# Nanobody substitutions at the surface of an actinomycete ester cyclase

Target, an ester cyclase from Actinomycetes: MEVLDGLYRRWLFEVWNGDFGVTGQILAPDFTGHWPNLEVRGPAEAADQVRRSHEYFTGVRTSLDVGPVIDGSGGDGMVAAGWSFHGAYRGGIPGATAEPGTPVSFRGQDIFRARDGRFAEYWVVSDVMGMMTALGALG

Starting binder, a nanobody (VHH): QVQLVESGGGLVQAGGSLRLSCAASGSISSANSIGWYRQAPGKQRELVAAIILGWFTYYADSVKGRFTLSRDNAKNTVYLQMNSLKPEDTAVYYCNVRLGNDYWGQGTQVTVSS

The predicted pose of the binder on its target:
Amino acid sequence: MEVLDGLYRRWLFEVWNGDFGVTGQILAPDFTGHWPNLEVRGPAEAADQVRRSHEYFTGVRTSLDVGPVIDGSGGDGMVAAGWSFHGAYRGGIPGATAEPGTPVSFRGQDIFRARDGRFAEYWVVSDVMGMMTALGALG
Amino acid sequence: QVQLVESGGGLVQAGGSLRLSCAASGSISSANSIGWYRQAPGKQRELVAAIILGWFTYYADSVKGRFTLSRDNAKNTVYLQMNSLKPEDTAVYYCNVRLGNDYWGQGTQVTVSS
Repeated sequence: MEVLDGLYRRWLFEVWNGDFGVTGQILAPDFTGHWPNLEVRGPAEAADQVRRSHEYFTGVRTSLDVGPVIDGSGGDGMVAAGWSFHGAYRGGIPGATAEPGTPVSFRGQDIFRARDGRFAEYWVVSDVMGMMTALGALG
Repeated sequence: QVQLVESGGGLVQAGGSLRLSCAASGSISSANSIGWYRQAPGKQRELVAAIILGWFTYYADSVKGRFTLSRDNAKNTVYLQMNSLKPEDTAVYYCNVRLGNDYWGQGTQVTVSS
């Protein structure tokens, strides 16, 4: 419980707030991440995926809205959580018409599988549609 | 340096289909966006479809439900499946990859006859 809670809070609050190298400490070497349009393998690719989102936004902050809900003990089990992403648009997203500096936020949900004190598999969904609408990309 | 080569353009009758391919000379898995633009004679280049990070695939309203963007990371290739083509889809189609810099192909002509 406390191990998995600690891993998740490092993911949400350290990795997503710009400390991308933390993935090497909390993710298994054989980690598999399932983003909607991208499969990620290993901690370095996970770090790269998170880092790239920061190229479109400044002032990125996350909040934990639900959970984490943990089913397991020690370093093994499942973690589920609901989160919010906040930032300011930097520009550069294809199709977006919003000015740089436009505030954005959107919500999402994480599911992790943990093994031996590290996260081994990850599934994420998020309301990117809401964010893209706020940036003028969906019409 | 990434070079992009488009293929799959041509002449097709209205209602027909084409599949455009864009082969990249190097890995595009880390690109911020990957997609297709088009430019019809006398018009400005417009965004058709783009994969944005691992998050979302954008489609212009004029092509939603008819065009499908996909990629094959093992082959460093991006595809645009174009179904139910209309004369209004006639344009030069350009592949675009944003990987630090913007990279563009030379374009492939798509002509849809009535």

The site includes a target helix running from about D48 to Y56, the loop around I93 and P94, and a hydrophobic patch formed by V128, M129, M131 and M132. The nanobody's CDR1 starts out hydrogen bonded to the helix, while CDR2 reaches across the helix, loop and patch, and bonds to target N37. Residues are numbered sequentially along each chain, not by an antibody scheme.

All structures here are computed models, and every outcome is a prediction drawn from them, not a measurement. The starting nanobody serves as the current lead until a variant displaces it.

## Around the P94 loop

The first variant combines S33I in CDR1 with R98K in CDR3. Binder S33 rests against target P94, and binder R98 only grazes target G92. By the model, the variant is less likely to bind than the current lead, and it is set aside. It cannot be placed reliably on the target, so there are no new contacts to read. A branched isoleucine may crowd the loop, but the two substitutions cannot be judged separately.

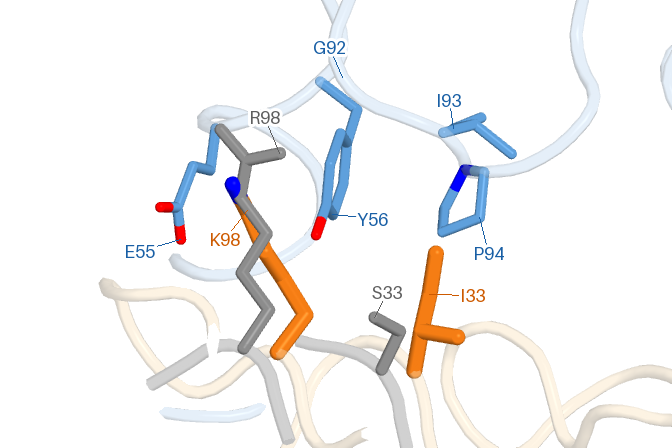
S33I and R98K near target Y56 and G92 to P94, with old side chains in gray, new ones in orange and target residues in blue. In every panel, a dashed line is a polar contact in that particular model; the text follows the consensus of the predictions, so the two can differ.

Next come I52T and G54Y, both in CDR2. Binder I52 lies against target I93 and P94, and G54 makes a backbone-to-backbone hydrogen bond with target N37. The predicted chance of binding is about the same, so the current lead stays. The pose shifts: T52 keeps P94 but loses I93, while Y54 gives up the N37 bond, hydrogen bonds to target S53 and meets V128. Binder W55 trades target S53 and F57 for L38. Gains and losses may simply cancel.

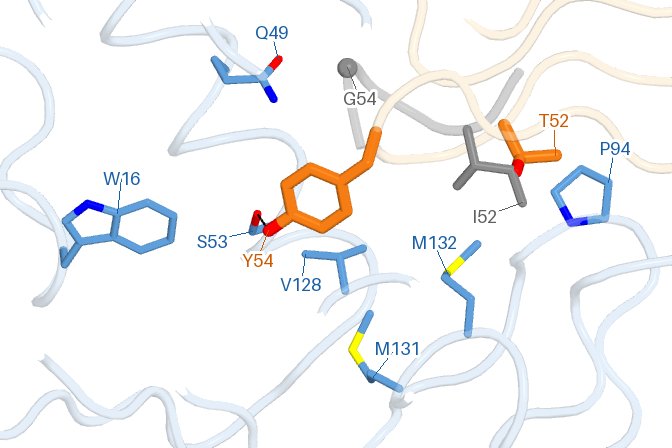
G54Y and I52T, with target Q49, S53, P94, V128, M131 and M132.

## CDR2 and the hydrophobic patch

Y58K replaces a CDR2 tyrosine that makes only glancing contact with target A137. The model finds this variant far more likely to bind, and it becomes the current lead. K58 hydrogen bonds to the backbone of A137 and lies along A137 and L138. A flexible lysine probably suits this edge because its amine can reach a backbone carbonyl while its hydrocarbon stem covers nonpolar side chains. Elsewhere, binder W55 gains target P36 and L38, the G54 bond to target N37 disappears, and the backbone of binder S30 switches from target R52 to R51.

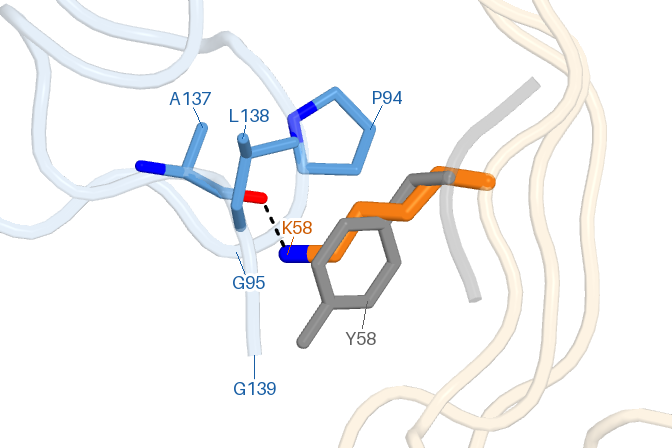
Y58K, with target P94, G95, A137, L138 and G139.

L53F changes a CDR2 leucine that touches target R52 and Y56 and bonds through its backbone to target Q49. Binding becomes more likely in the model, so the substitution joins K58 in the current lead. F53 keeps the Q49 bond and the Y56 contact, and its side chain now reaches V128, M131 and M132 in place of R52. The larger ring appears to bridge the helix and the hydrophobic patch, covering nonpolar surface that leucine does not reach.

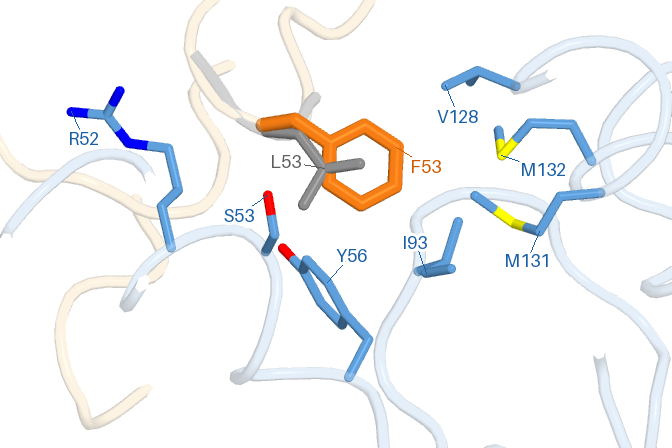
L53F, with target R52, S53, Y56, V128, M131 and M132.

## CDR1 along the helix

S30W in CDR1 arrives together with F56L in CDR2. Binder S30 hydrogen bonds to target D48 and, through its backbone, to R51. Binder F56 sits on target V128, M129, M132 and L138. With both substitutions the nanobody is far more likely to bind, by the model, and both are carried forward.

W30 loses the hydrogen bond to D48 but keeps the one to R51, and spreads over target E45, D48, Q49 and R52. L56 retains only M129 and M132. Binder S33 gains a hydrogen bond to target Y56, and binder F53 adds a backbone bond to target R52. A broad ring can lie across the carbon stems of polar side chains, and a smaller residue at binder position 56 may leave CDR2 room to settle. Either substitution, or both, could account for the gain.

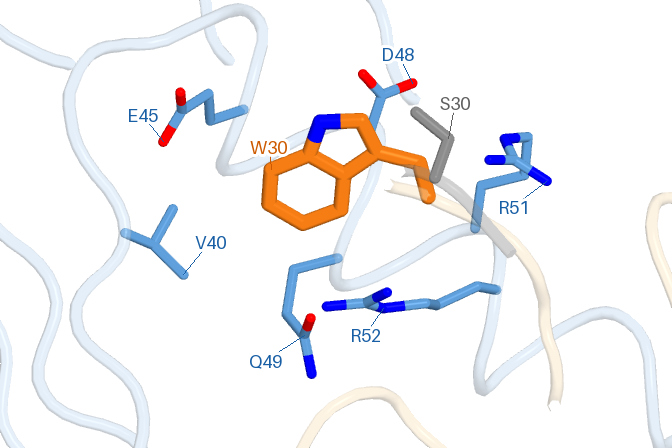
S30W, with target V40, E45, D48, Q49, R51 and R52.

W30F puts a smaller ring where binder W30 covers target E45, D48, Q49 and R52. The model sees this variant as about equally likely to bind, and W30 is kept. F30 touches the same residues and preserves the backbone bond to R51. This suggests that a flat, largely nonpolar face is what counts here, and that the indole NH is dispensable.

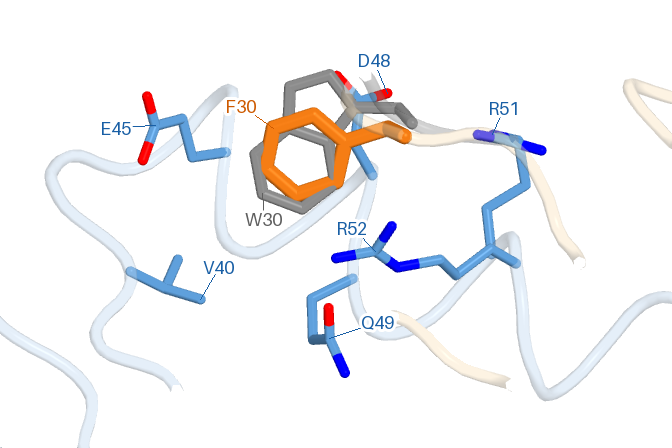
W30F, with target E45, D48, Q49, R51 and R52.

W30Y offers a phenol ring to the same stretch of helix. This one is predicted to be less likely to bind, and the current lead is unchanged. Y30 contacts only target D48, while binder F53 loses its backbone bond to target R52 and binder L56 loses M129. Since phenylalanine is tolerated, the hydroxyl is the likely cause, perhaps because it cannot find a partner while the ring lies flat.

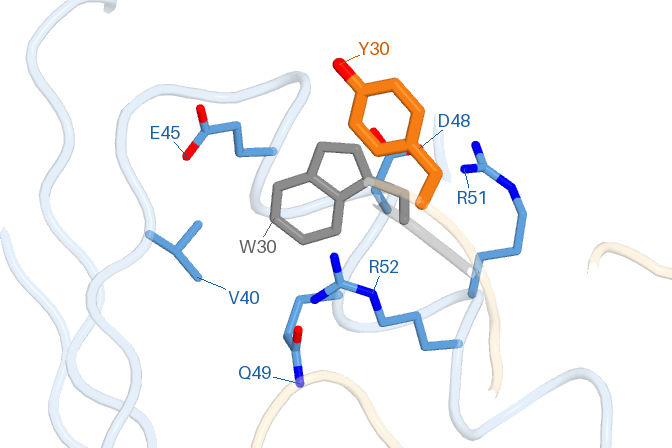
W30Y, with target E45, D48, Q49, R51 and R52.

## From the P36 edge to the methionines

The next variant pairs S33V with W55F. Binder S33 hydrogen bonds to target Y56 and touches P94, and binder W55 lies against target P36, L38 and V128. Modeled binding is far less likely, and neither substitution is kept. No dependable pose emerges. Valine cannot make the serine's hydrogen bond, and phenylalanine covers less surface than tryptophan, so either could contribute.

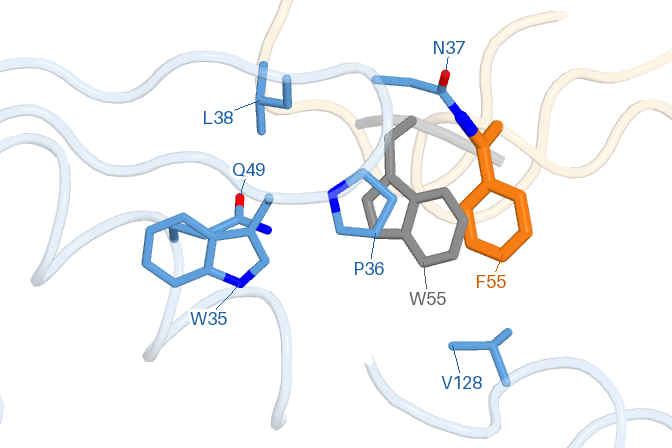
W55F, with target W35, P36, N37, L38, Q49 and V128.

I52L and W55M change the binder isoleucine on target I93 and P94 and the tryptophan on P36, L38 and V128. The model rates the pair far less likely to bind than the current lead, which stands. Again the complex is too uncertain to yield contacts. Both variants that replace W55 fare badly, which hints that its large ring matters, but each carries a second substitution that could be responsible.

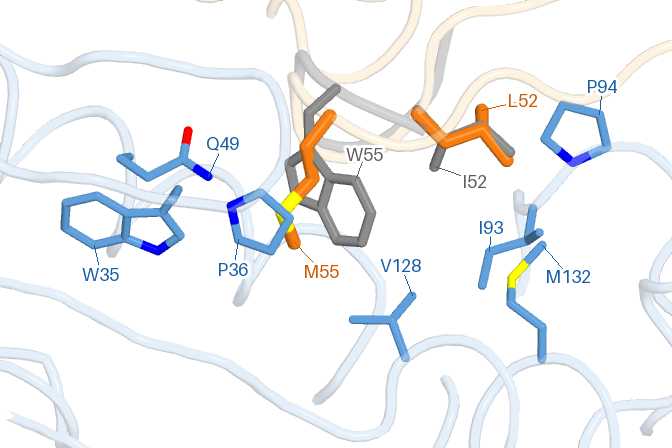
W55M and I52L, with target W35, P36, I93, P94, V128 and M132.

L56R introduces a positive charge where binder L56 touches target M129 and M132. The result is far less likely to bind, by the model, and is dropped. With no trustworthy pose, the reason has to come from chemistry: arginine probably pays to shed its water on a methionine surface that offers no countercharge.

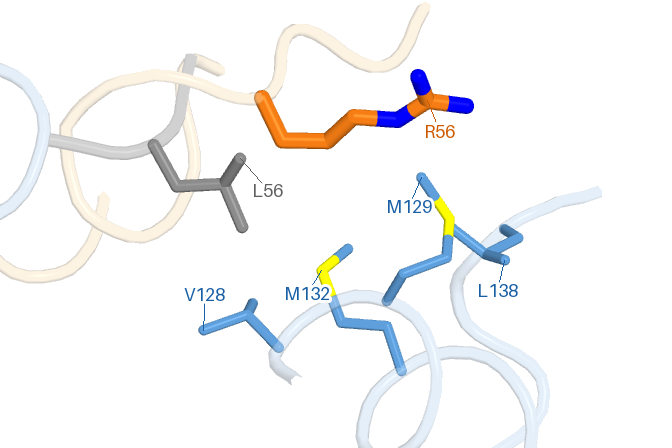
L56R, with target V128, M129, M132 and L138.

## Between Y56 and P94 on the target

S33Q lengthens the binder side chain that bonds to target Y56 and touches P94. Its predicted chance of binding falls sharply, and serine stays. Q33 still bonds to Y56 and touches both residues, yet binder A50 loses P94, binder I52 loses I93, and W30 loses its backbone bond to target R51. Glutamine may wedge its neighbors away from the target. A tight space would also fit the results with isoleucine and valine here, although neither is tested alone.

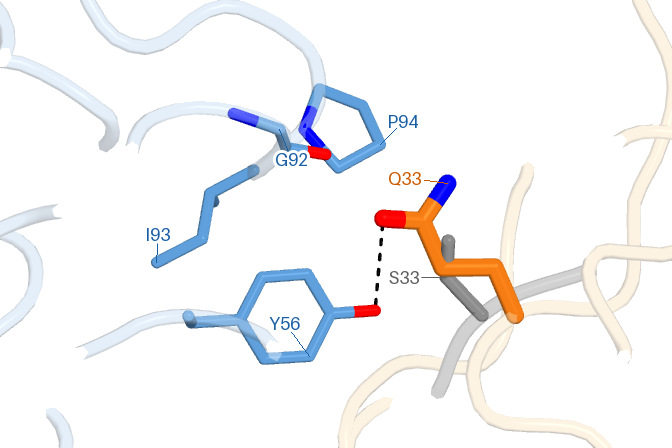
S33Q, with target Y56, G92, I93 and P94.

A50P alters the alanine at the start of CDR2, which also rests on target P94. By the model, this nanobody is far less likely to bind, so it is not taken further. P50 hardly reaches P94, and binder N32 and F53 each lose an interaction with target R52. Proline lacks a backbone NH and restricts the chain's angles, so it may distort the strand that supports CDR2.

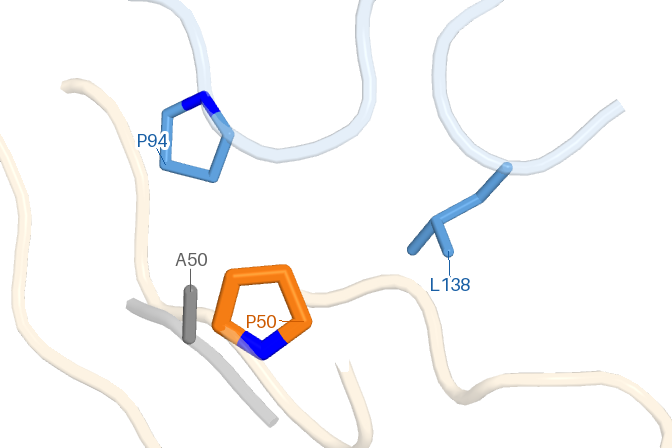
A50P, with target P94 and L138.

## The rim and the CDR2 footing

G100K adds a lysine in CDR3, where the glycine just brushes target E55. The variant comes out less likely to bind in the model, and G100 remains. K100 forms no persistent contact with the target, so the nearby negative charge yields no salt bridge. The contacts do not explain the decline, though the loop may depend on glycine's flexibility.

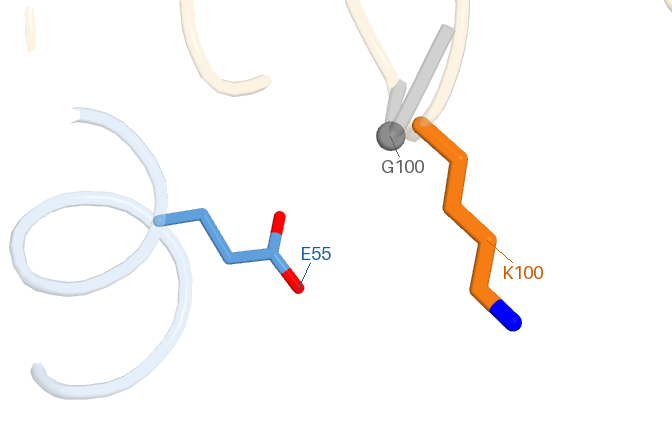
G100K, with target E55.

L56H places a polar ring where binder L56 meets target M129 and M132. Binding is far less likely, the model predicts, and leucine is retained. The pose shifts, with H56 leaving M129 to touch M132 and L138 and bond to the backbone of A137. Binder W30 slides off target D48 and Q49 toward L38 and V40. Together with the arginine result, this suggests that the methionines need a nonpolar partner, and that a new hydrogen bond does not make up for the displacement.

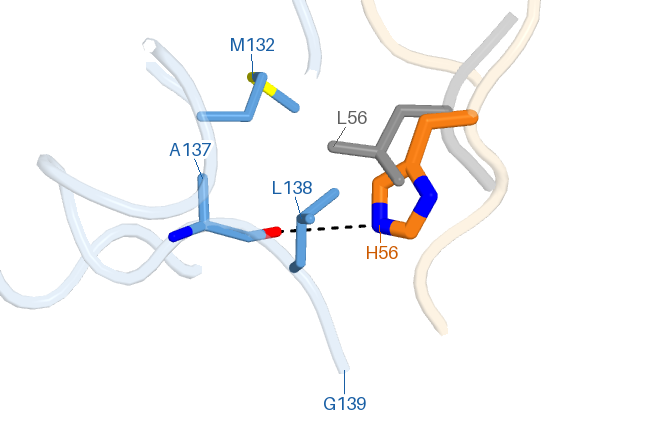
L56H, with the old binder laid onto the new pose, beside target M132, A137, L138 and G139.

I52G removes the binder side chain that covers target I93 and P94. The model puts this variant far below the current lead in likelihood of binding, and it is set aside. G52 loses I93 and scarcely meets P94, and hydrogen bonds from binder S29, W30 and S33 are lost as CDR1's contacts rearrange. Glycine probably leaves a gap and loosens CDR2. The earlier threonine, tolerated alongside G54Y, at least keeps a branched side chain on P94.

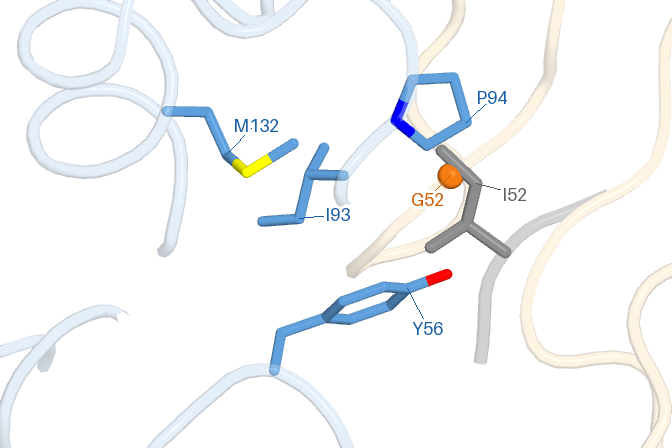
I52G, with target Y56, I93, P94 and M132.

## What the target wants from a binder

The best design carries S30W, L53F, F56L and Y58K. It has a confidently modeled interface and is predicted to be far more likely to bind than the starting nanobody.

Its sequence: QVQLVESGGGLVQAGGSLRLSCAASGSISWANSIGWYRQAPGKQRELVAAIIFGWLTKYADSVKGRFTLSRDNAKNTVYLQMNSLKPEDTAVYYCNVRLGNDYWGQGTQVTVSS

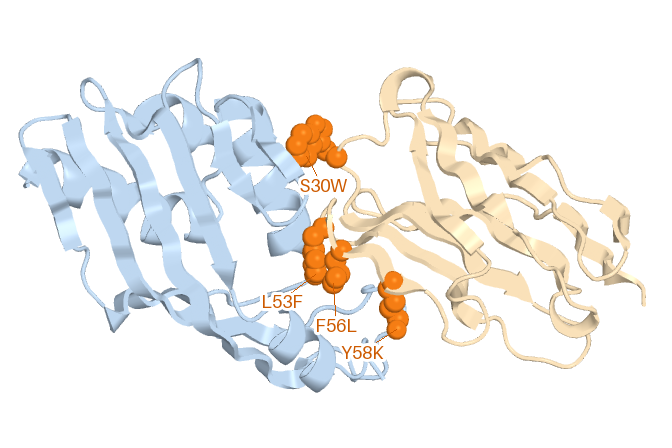
The whole final complex, with the target in pale blue, the binder in pale orange and the side chains that differ from the start as orange spheres.

The predictions favor a largely nonpolar CDR2. Phenylalanine at binder position 53 links target Y56 to V128, M131 and M132, and leucine at 56 covers M129 and M132. Lysine at 58 suits the edge, where it reaches the backbone of target A137. Binder W55, on target P36, L38 and V128, is probably worth keeping, although it is never changed alone.

Along the target helix from E45 to R52, the model favors tryptophan or phenylalanine over tyrosine at binder position 30, with neighboring CDR1 residues supplying hydrogen bonds to target R52, E55 and Y56. Around target P94, it favors a close fit from a small serine at binder position 33, alanine at 50 and a branched side chain such as isoleucine at 52.

The predictions argue against charged or polar residues facing the methionines, extra bulk at binder position 33, proline at 50, glycine at 52 and lysine at 100. A substitution that keeps or adds a hydrogen bond can still lower the predicted chance of binding when its neighbors lose their hold on the target.